# Nanobody design against a DUF732 domain-containing protein

The target is a DUF732 domain-containing protein from Pseudonocardiaceae.

Target sequence: MSTTTRRLLSACVLASTLFPLVGAPAMADTVTGVYHGSGYSDWGFAIHYARAQAGQRAAADGFAYEDCVETETVIRMFEAHVTWECTRET

Starting nanobody and first reference, numbered sequentially like the target: EVQLVESGGGLVQPGGSLRLSCAASDYTISTLDVGWYRQAPGKGREFVAAIAVSGLTNYADSVKGRFTISRDNSKNTVYLQMNSLRAEDTAVYYCAARRPGQFGSAYWGQGTQVTVSS

The two are predicted to dock like this:
Amino acid sequence: MSTTTRRLLSACVLASTLFPLVGAPAMADTVTGVYHGSGYSDWGFAIHYARAQAGQRAAADGFAYEDCVETETVIRMFEAHVTWECTRET
Amino acid sequence: EVQLVESGGGLVQPGGSLRLSCAASDYTISTLDVGWYRQAPGKGREFVAAIAVSGLTNYADSVKGRFTISRDNSKNTVYLQMNSLRAEDTAVYYCAARRPGQFGSAYWGQGTQVTVSS
Repeated sequence: MSTTTRRLLSACVLASTLFPLVGAPAMADTVTGVYHGSGYSDWGFAIHYARAQAGQRAAADGFAYEDCVETETVIRMFEAHVTWECTRET
Repeated sequence: EVQLVESGGGLVQPGGSLRLSCAASDYTISTLDVGWYRQAPGKGREFVAAIAVSGLTNYADSVKGRFTISRDNSKNTVYLQMNSLRAEDTAVYYCAARRPGQFGSAYWGQGTQVTVSS
């Protein structure tokens, strides 16, 4: 049956299903950044200032809020520190 | 130098209300965090409420639900609305202002007396 030979050639052409694996450029086209923020307040605003600073720094590099994850949070009596890890596609 | 003037204190019965004002005359208060403290006779000065430049607020547990801090930048003034006043709220109330993120130092007003008495 010539269909079997065509299925082998179609499987070689359907190895173009391998083409999506080879042409999955998302990993090559991402941008990441790590941003620290610090805040100080004896009125309870330290964590908000820390997050605002990290967010402002991330935004300066073109990250939206939803691109970022807070990976570290340190809260002391009158200070707070955060680390944001941000990822976006170009 | 920032100069702050408190006003709106007075004598009020328990359950009554007062609105305190903190006005700045030599500086734009909208660029400052503003807080209220109070000091009763024979006691230390205690935190009451604060409002950040962003509009975020914080309150001492003893006043939550009864007091509201607010800001009117067009009048260069911060308010403390005090409702459901109690005898324990009797104190001299002080306004303090500082730059966002500044710690430990503040500009202070002269204070305004609040007396809650039957």

Every structure and binding effect here is a computer prediction, not a measurement.

## CDR1, CDR2 and the target helix

How does a nanobody with D to H at position 33 and I to L at position 51 look for predicted binding?

Result: Very poor; it deteriorates sharply, and the mutant cannot be placed reliably. In the reference, D33 in CDR1 rests against target W43 and hydrogen-bonds to target Y49, while I51 in CDR2 only grazes target F45. Disturbing D33 is the likelier cause, though neither replacement is tested alone.

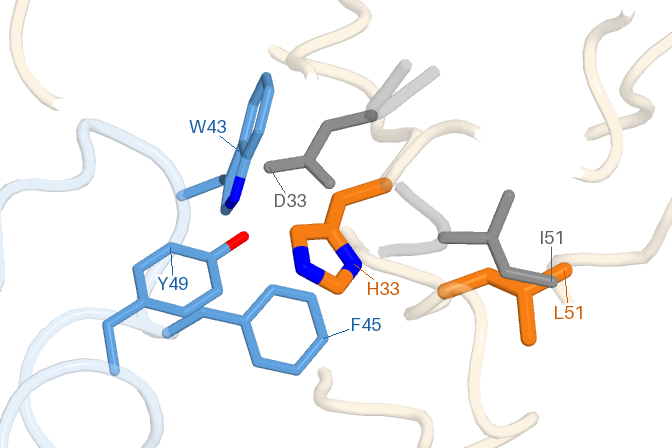
D to H at 33 and I to L at 51 near target W43, F45 and Y49, with old side chains gray, new ones orange and target residues blue. These views use one predicted model apiece and draw its polar contacts as dashes; the text follows the consensus of the predictions, so the two can differ.

Is A to D at position 52, in CDR2, a predicted upgrade or downgrade?

Result: An upgrade, and this mutant becomes the reference. Aspartate keeps alanine's contact with target F45 and adds a hydrogen bond to target Y49, whose hydroxyl suits a polar partner. However, binder D33 loses its own bond to Y49 and binder A96 leaves target W43, so the contacts only partly explain the gain.

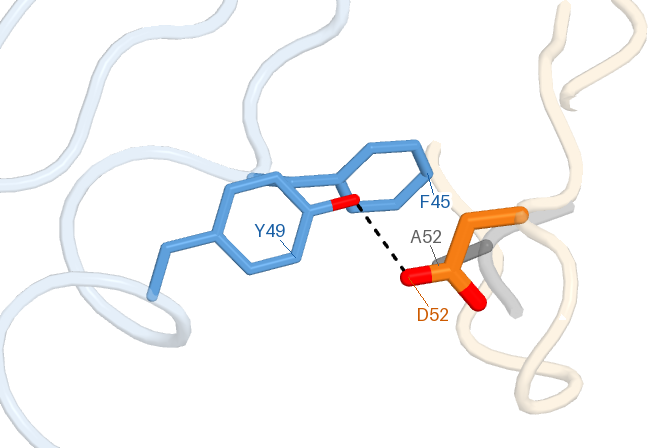
A to D at 52, with target F45 and Y49.

What are V to L at position 34, L to G at position 56 and S to K at position 105 likely to do to binding?

Result: Likely diminish it greatly, leaving no dependable pose. Binder V34 only brushes target W43, and S105 has no lasting contact, but L56 lies against F45 and H48 on the target helix. Glycine removes that hydrophobic side chain, a plausible cause among the three.

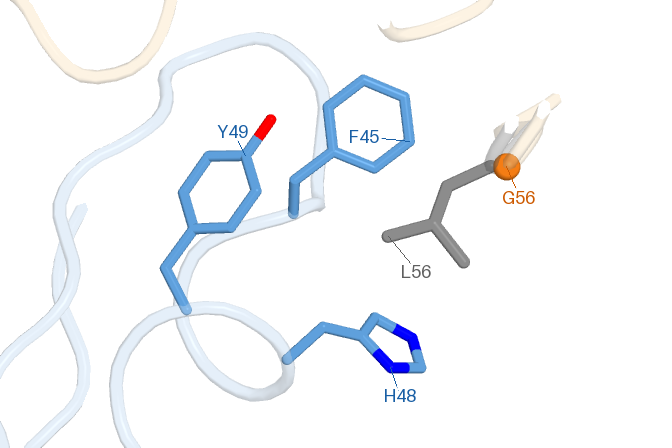
L to G at 56, laid onto the reference pose beside target F45, H48 and Y49.

Would N to F at position 58 be expected to tighten or loosen the grip on the target?

Result: Loosen it. In CDR2, N58 hydrogen-bonds to the backbone of target W43 and touches F45. Phenylalanine lies against target W43, G44 and F45 but cannot make that bond, and the wider contact apparently fails to compensate.

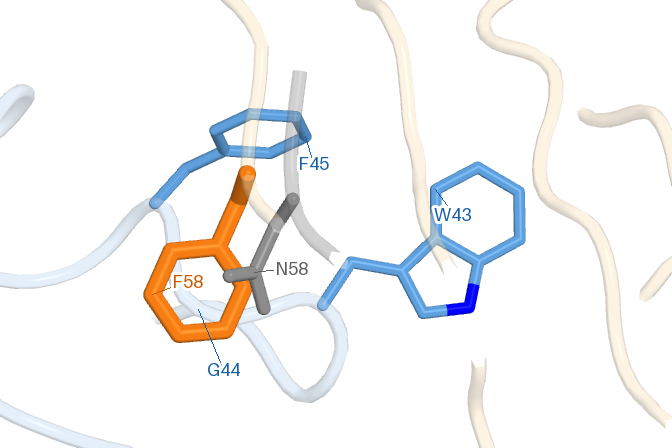
N to F at 58, with target W43, G44 and F45.

## CDR2, CDR3 and the target strand

Rank L to Y at position 56 plus F to Y at position 103 against the reference: which is predicted to bind more strongly?

Result: The reference. Binder Y56 still meets target F45 and H48. In CDR3, Y103 keeps target D42 and reaches Y40, but gives up S41 and F78. The hydrogen bond to target Y49 returns from binder D52 to D33, and binder N58 leaves target F45. Lost hydrophobic contact may be the cost, but either replacement could be responsible.

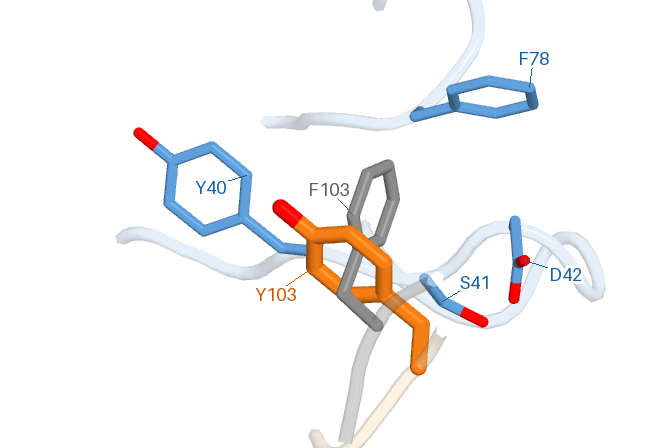
F to Y at 103, with target Y40, S41, D42 and F78.

How does G to N at position 101 with F to Y at position 103 look for predicted binding?

Result: Promising; it improves, and both replacements enter the reference. G101 has no stable contact, whereas N101 hydrogen-bonds to the backbone of target Y40 and touches Y49. This time Y103 adds target Y40 while retaining S41, D42 and F78. Binder P100 gains target Y49, A96 regains W43, and D33 takes over the Y49 bond from D52. Since Y103 also occurs in the preceding, poorer mutant, N101's anchor to the strand is the likelier benefit, though it is not isolated.

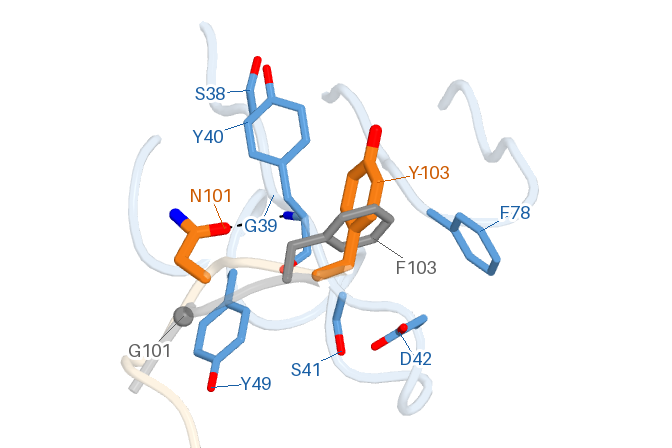
G to N at 101 and F to Y at 103, with target S38 to D42, Y49 and F78.

Is the mutant with S to F at position 54, L to F at position 56 and Y to I at position 103 a predicted upgrade or downgrade?

Result: An upgrade, and all three are carried forward. Where S54 makes no lasting contact, F54 covers target H48, Y49 and A52. Binder F56 keeps target F45 and H48, while I103 keeps Y40, D42 and F78 but drops S41. Binder D33, D52 and V53 also settle against target Y49. Fuller burial of the aromatic helix face probably helps, but the credit cannot be divided.

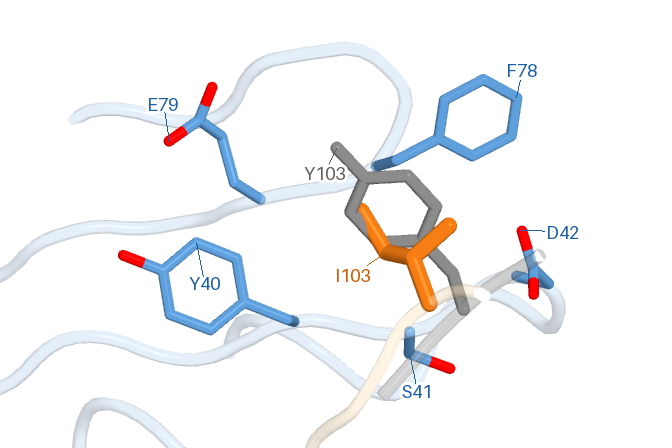
Y to I at 103, with target Y40, S41, D42, F78 and E79.

## Around target W43 and F45

What are G to R at position 35, F to Y at position 56 and N to Q at position 101 likely to do to binding?

Result: Likely diminish it severely. Binder R35 presses on target W43, which glycine only skims, and framework Y37 loses both its hydrogen bond and its packing there. Binder Y56 keeps target H48 but loses F45, while Q101 preserves asparagine's contacts. The bulky, charged arginine may disrupt the tryptophan's pocket, although the other replacements could contribute.

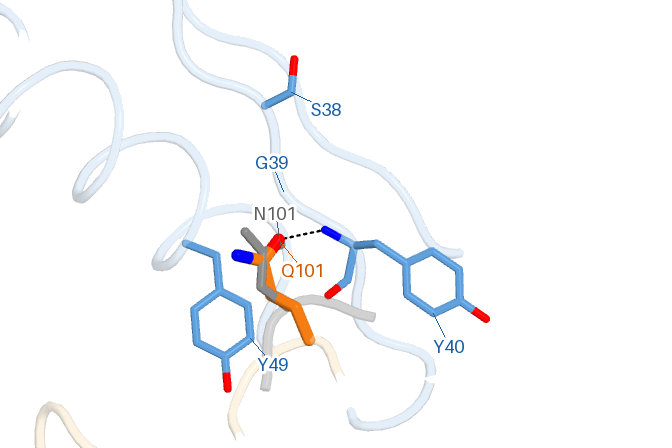
N to Q at 101, with target S38, G39, Y40 and Y49.

Would G to S at position 35 with F to S at position 56 be expected to tighten or loosen the grip?

Result: Loosen it. Binder S35 gains contact with target W43, but the small, polar S56 keeps only F45 and loses H48. Binder R98 no longer packs against target D42, and G104 loses its backbone hydrogen bond to it. Reduced cover of the helix or crowding at W43 could explain the decline.

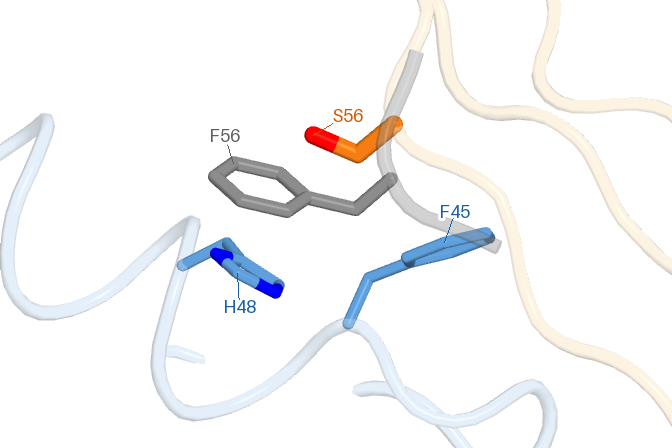
F to S at 56, with target F45 and H48.

## The rim and the contacts with target Y40 and D42

Rank L to N at position 32 against the reference: which is predicted to bind more strongly?

Result: Neither; they look equivalent, and the reference stays. This CDR1 position has no persistent target contact with either side chain, which probably explains the tolerance. A new hydrogen bond from binder N58 to the backbone of target G44 brings no evident benefit.

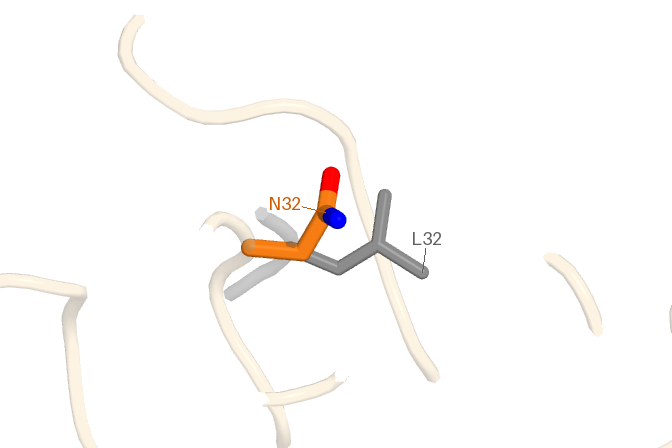
L to N at 32, with no target residue close enough to draw.

How does R to K at position 98 with Q to N at position 102 look for predicted binding?

Result: Unremarkable, with little change, so neither is kept. Lysine preserves the positive charge, the salt bridge to target D42 and the contact with W43. Binder N102, like Q102, hydrogen-bonds backbone to backbone with target Y40.

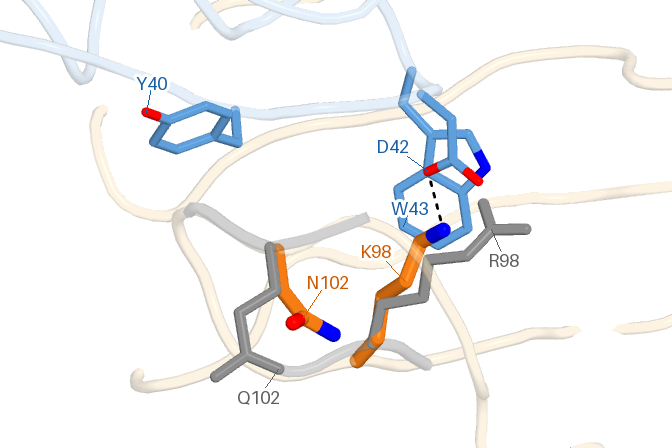
R to K at 98 and Q to N at 102, with target Y40, D42 and W43.

Is Q to N at position 102 alone a predicted upgrade or downgrade?

Result: Neither; a sideways move that is not adopted. The bond to target Y40 uses main-chain atoms, so shortening the side chain presumably matters little.

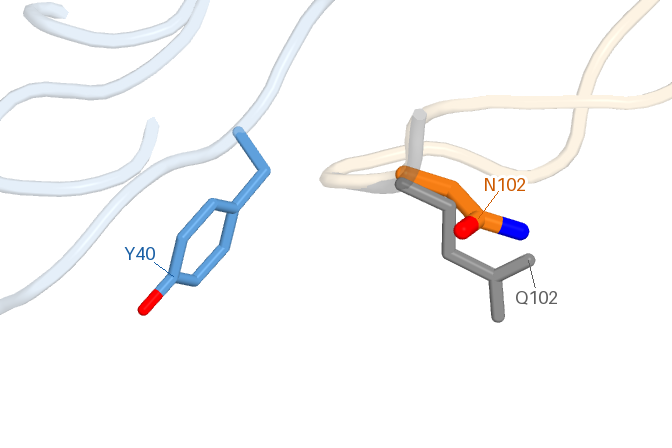
Q to N at 102, with target Y40.

## The CDR loops around target Y49 and Y40

What are D to N at position 52 and F to Y at position 54 likely to do to binding?

Result: Likely next to nothing, and the reference stands. Binder N52 touches target F45 and Y49 just as aspartate does, suggesting the charge is dispensable. Binder Y54 keeps target Y49 and A52 but loses H48, while binder N58 gains a bond to the backbone of target G44.

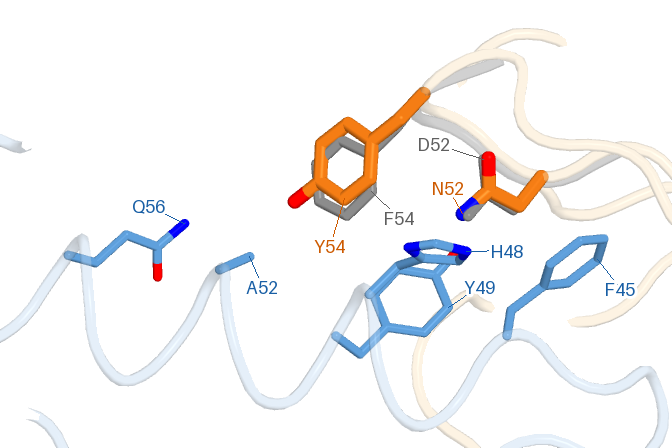
D to N at 52 and F to Y at 54, with target F45, H48, Y49, A52 and Q56.

Would Q to N at position 102 with S to P at position 105 be expected to tighten or loosen the grip?

Result: Neither, likely, so the reference is retained. The backbone bond to target Y40 survives, and position 105 makes no regular contact as serine or proline. CDR3 seems to tolerate the stiffer residue.

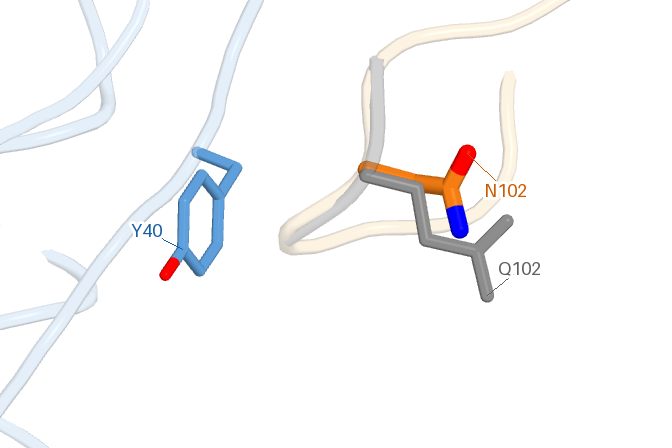
Q to N at 102, with target Y40.

Rank D to Y at position 33 plus N to G at position 101 against the reference: which is predicted to bind more strongly?

Result: The reference, by far; no trustworthy pose emerges for the mutant. Binder D33 touches target W43 and hydrogen-bonds to Y49, while N101 bridges Y49 and the Y40 backbone. Earlier designs dock with G101, which points toward the bulky tyrosine, though losing N101 may add to the damage.

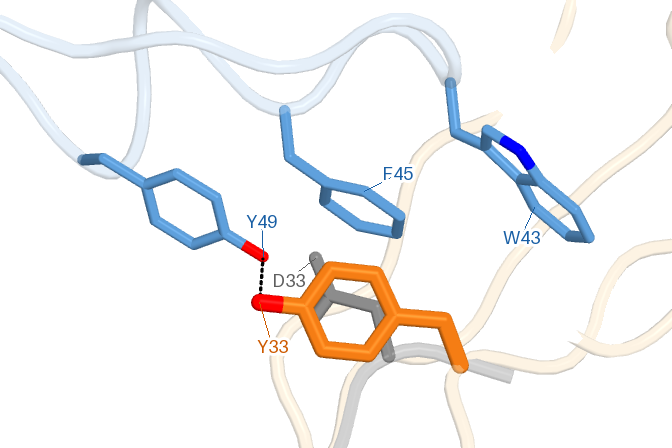
D to Y at 33, with target W43, F45 and Y49.

How do D to F at position 33, N to Y at position 101 and G to Q at position 104 look for predicted binding?

Result: Very poor; it deteriorates steeply, again without a reliable pose. All three original residues hydrogen-bond to the target: D33 to Y49, N101 to the Y40 backbone and G104, through its own backbone, to D42. Larger side chains may crowd these sites, but their effects cannot be separated.

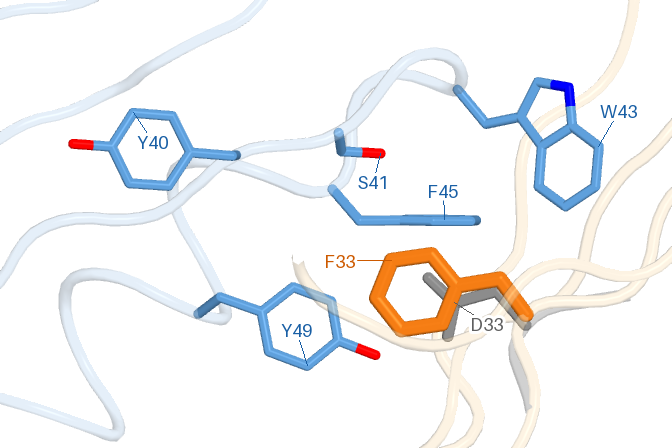
D to F at 33, laid onto the reference pose beside target Y40, S41, W43, F45 and Y49.

## What the target wants from a binder

The best design carries A to D at 52, S to F at 54, L to F at 56, G to N at 101 and F to I at 103. It is predicted to bind far better than the start, with moderate confidence in its interface.

Its sequence: EVQLVESGGGLVQPGGSLRLSCAASDYTISTLDVGWYRQAPGKGREFVAAIDVFGFTNYADSVKGRFTISRDNSKNTVYLQMNSLRAEDTAVYYCAARRPNQIGSAYWGQGTQVTVSS

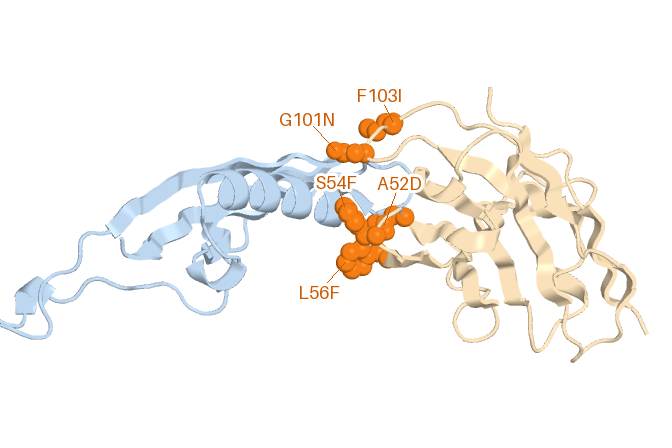
The whole complex, with the target pale blue, the binder pale orange and side chains that differ from the start as orange spheres.

The predictions favor enclosing target W43 with binder D33, Y37, F47, A50, A96 and R98, with N58 bonding to its backbone and glycine left at 35. On the target helix, they favor an aromatic ring at binder 54, a hydrophobic side chain at 56, and aspartate or asparagine at 52. In CDR3, they favor arginine or lysine at 98 for target D42, asparagine at 101 for the Y40 backbone, a hydrophobic residue at 103 for F78, and the backbone bonds of 102 and 104. Binder positions 32, 102 and 105 tolerate some variation.

The predictions argue against phenylalanine at binder 58. They also disfavor rings at 33, arginine or serine at 35, and glycine, serine or tyrosine at 56, although these occur only alongside other replacements.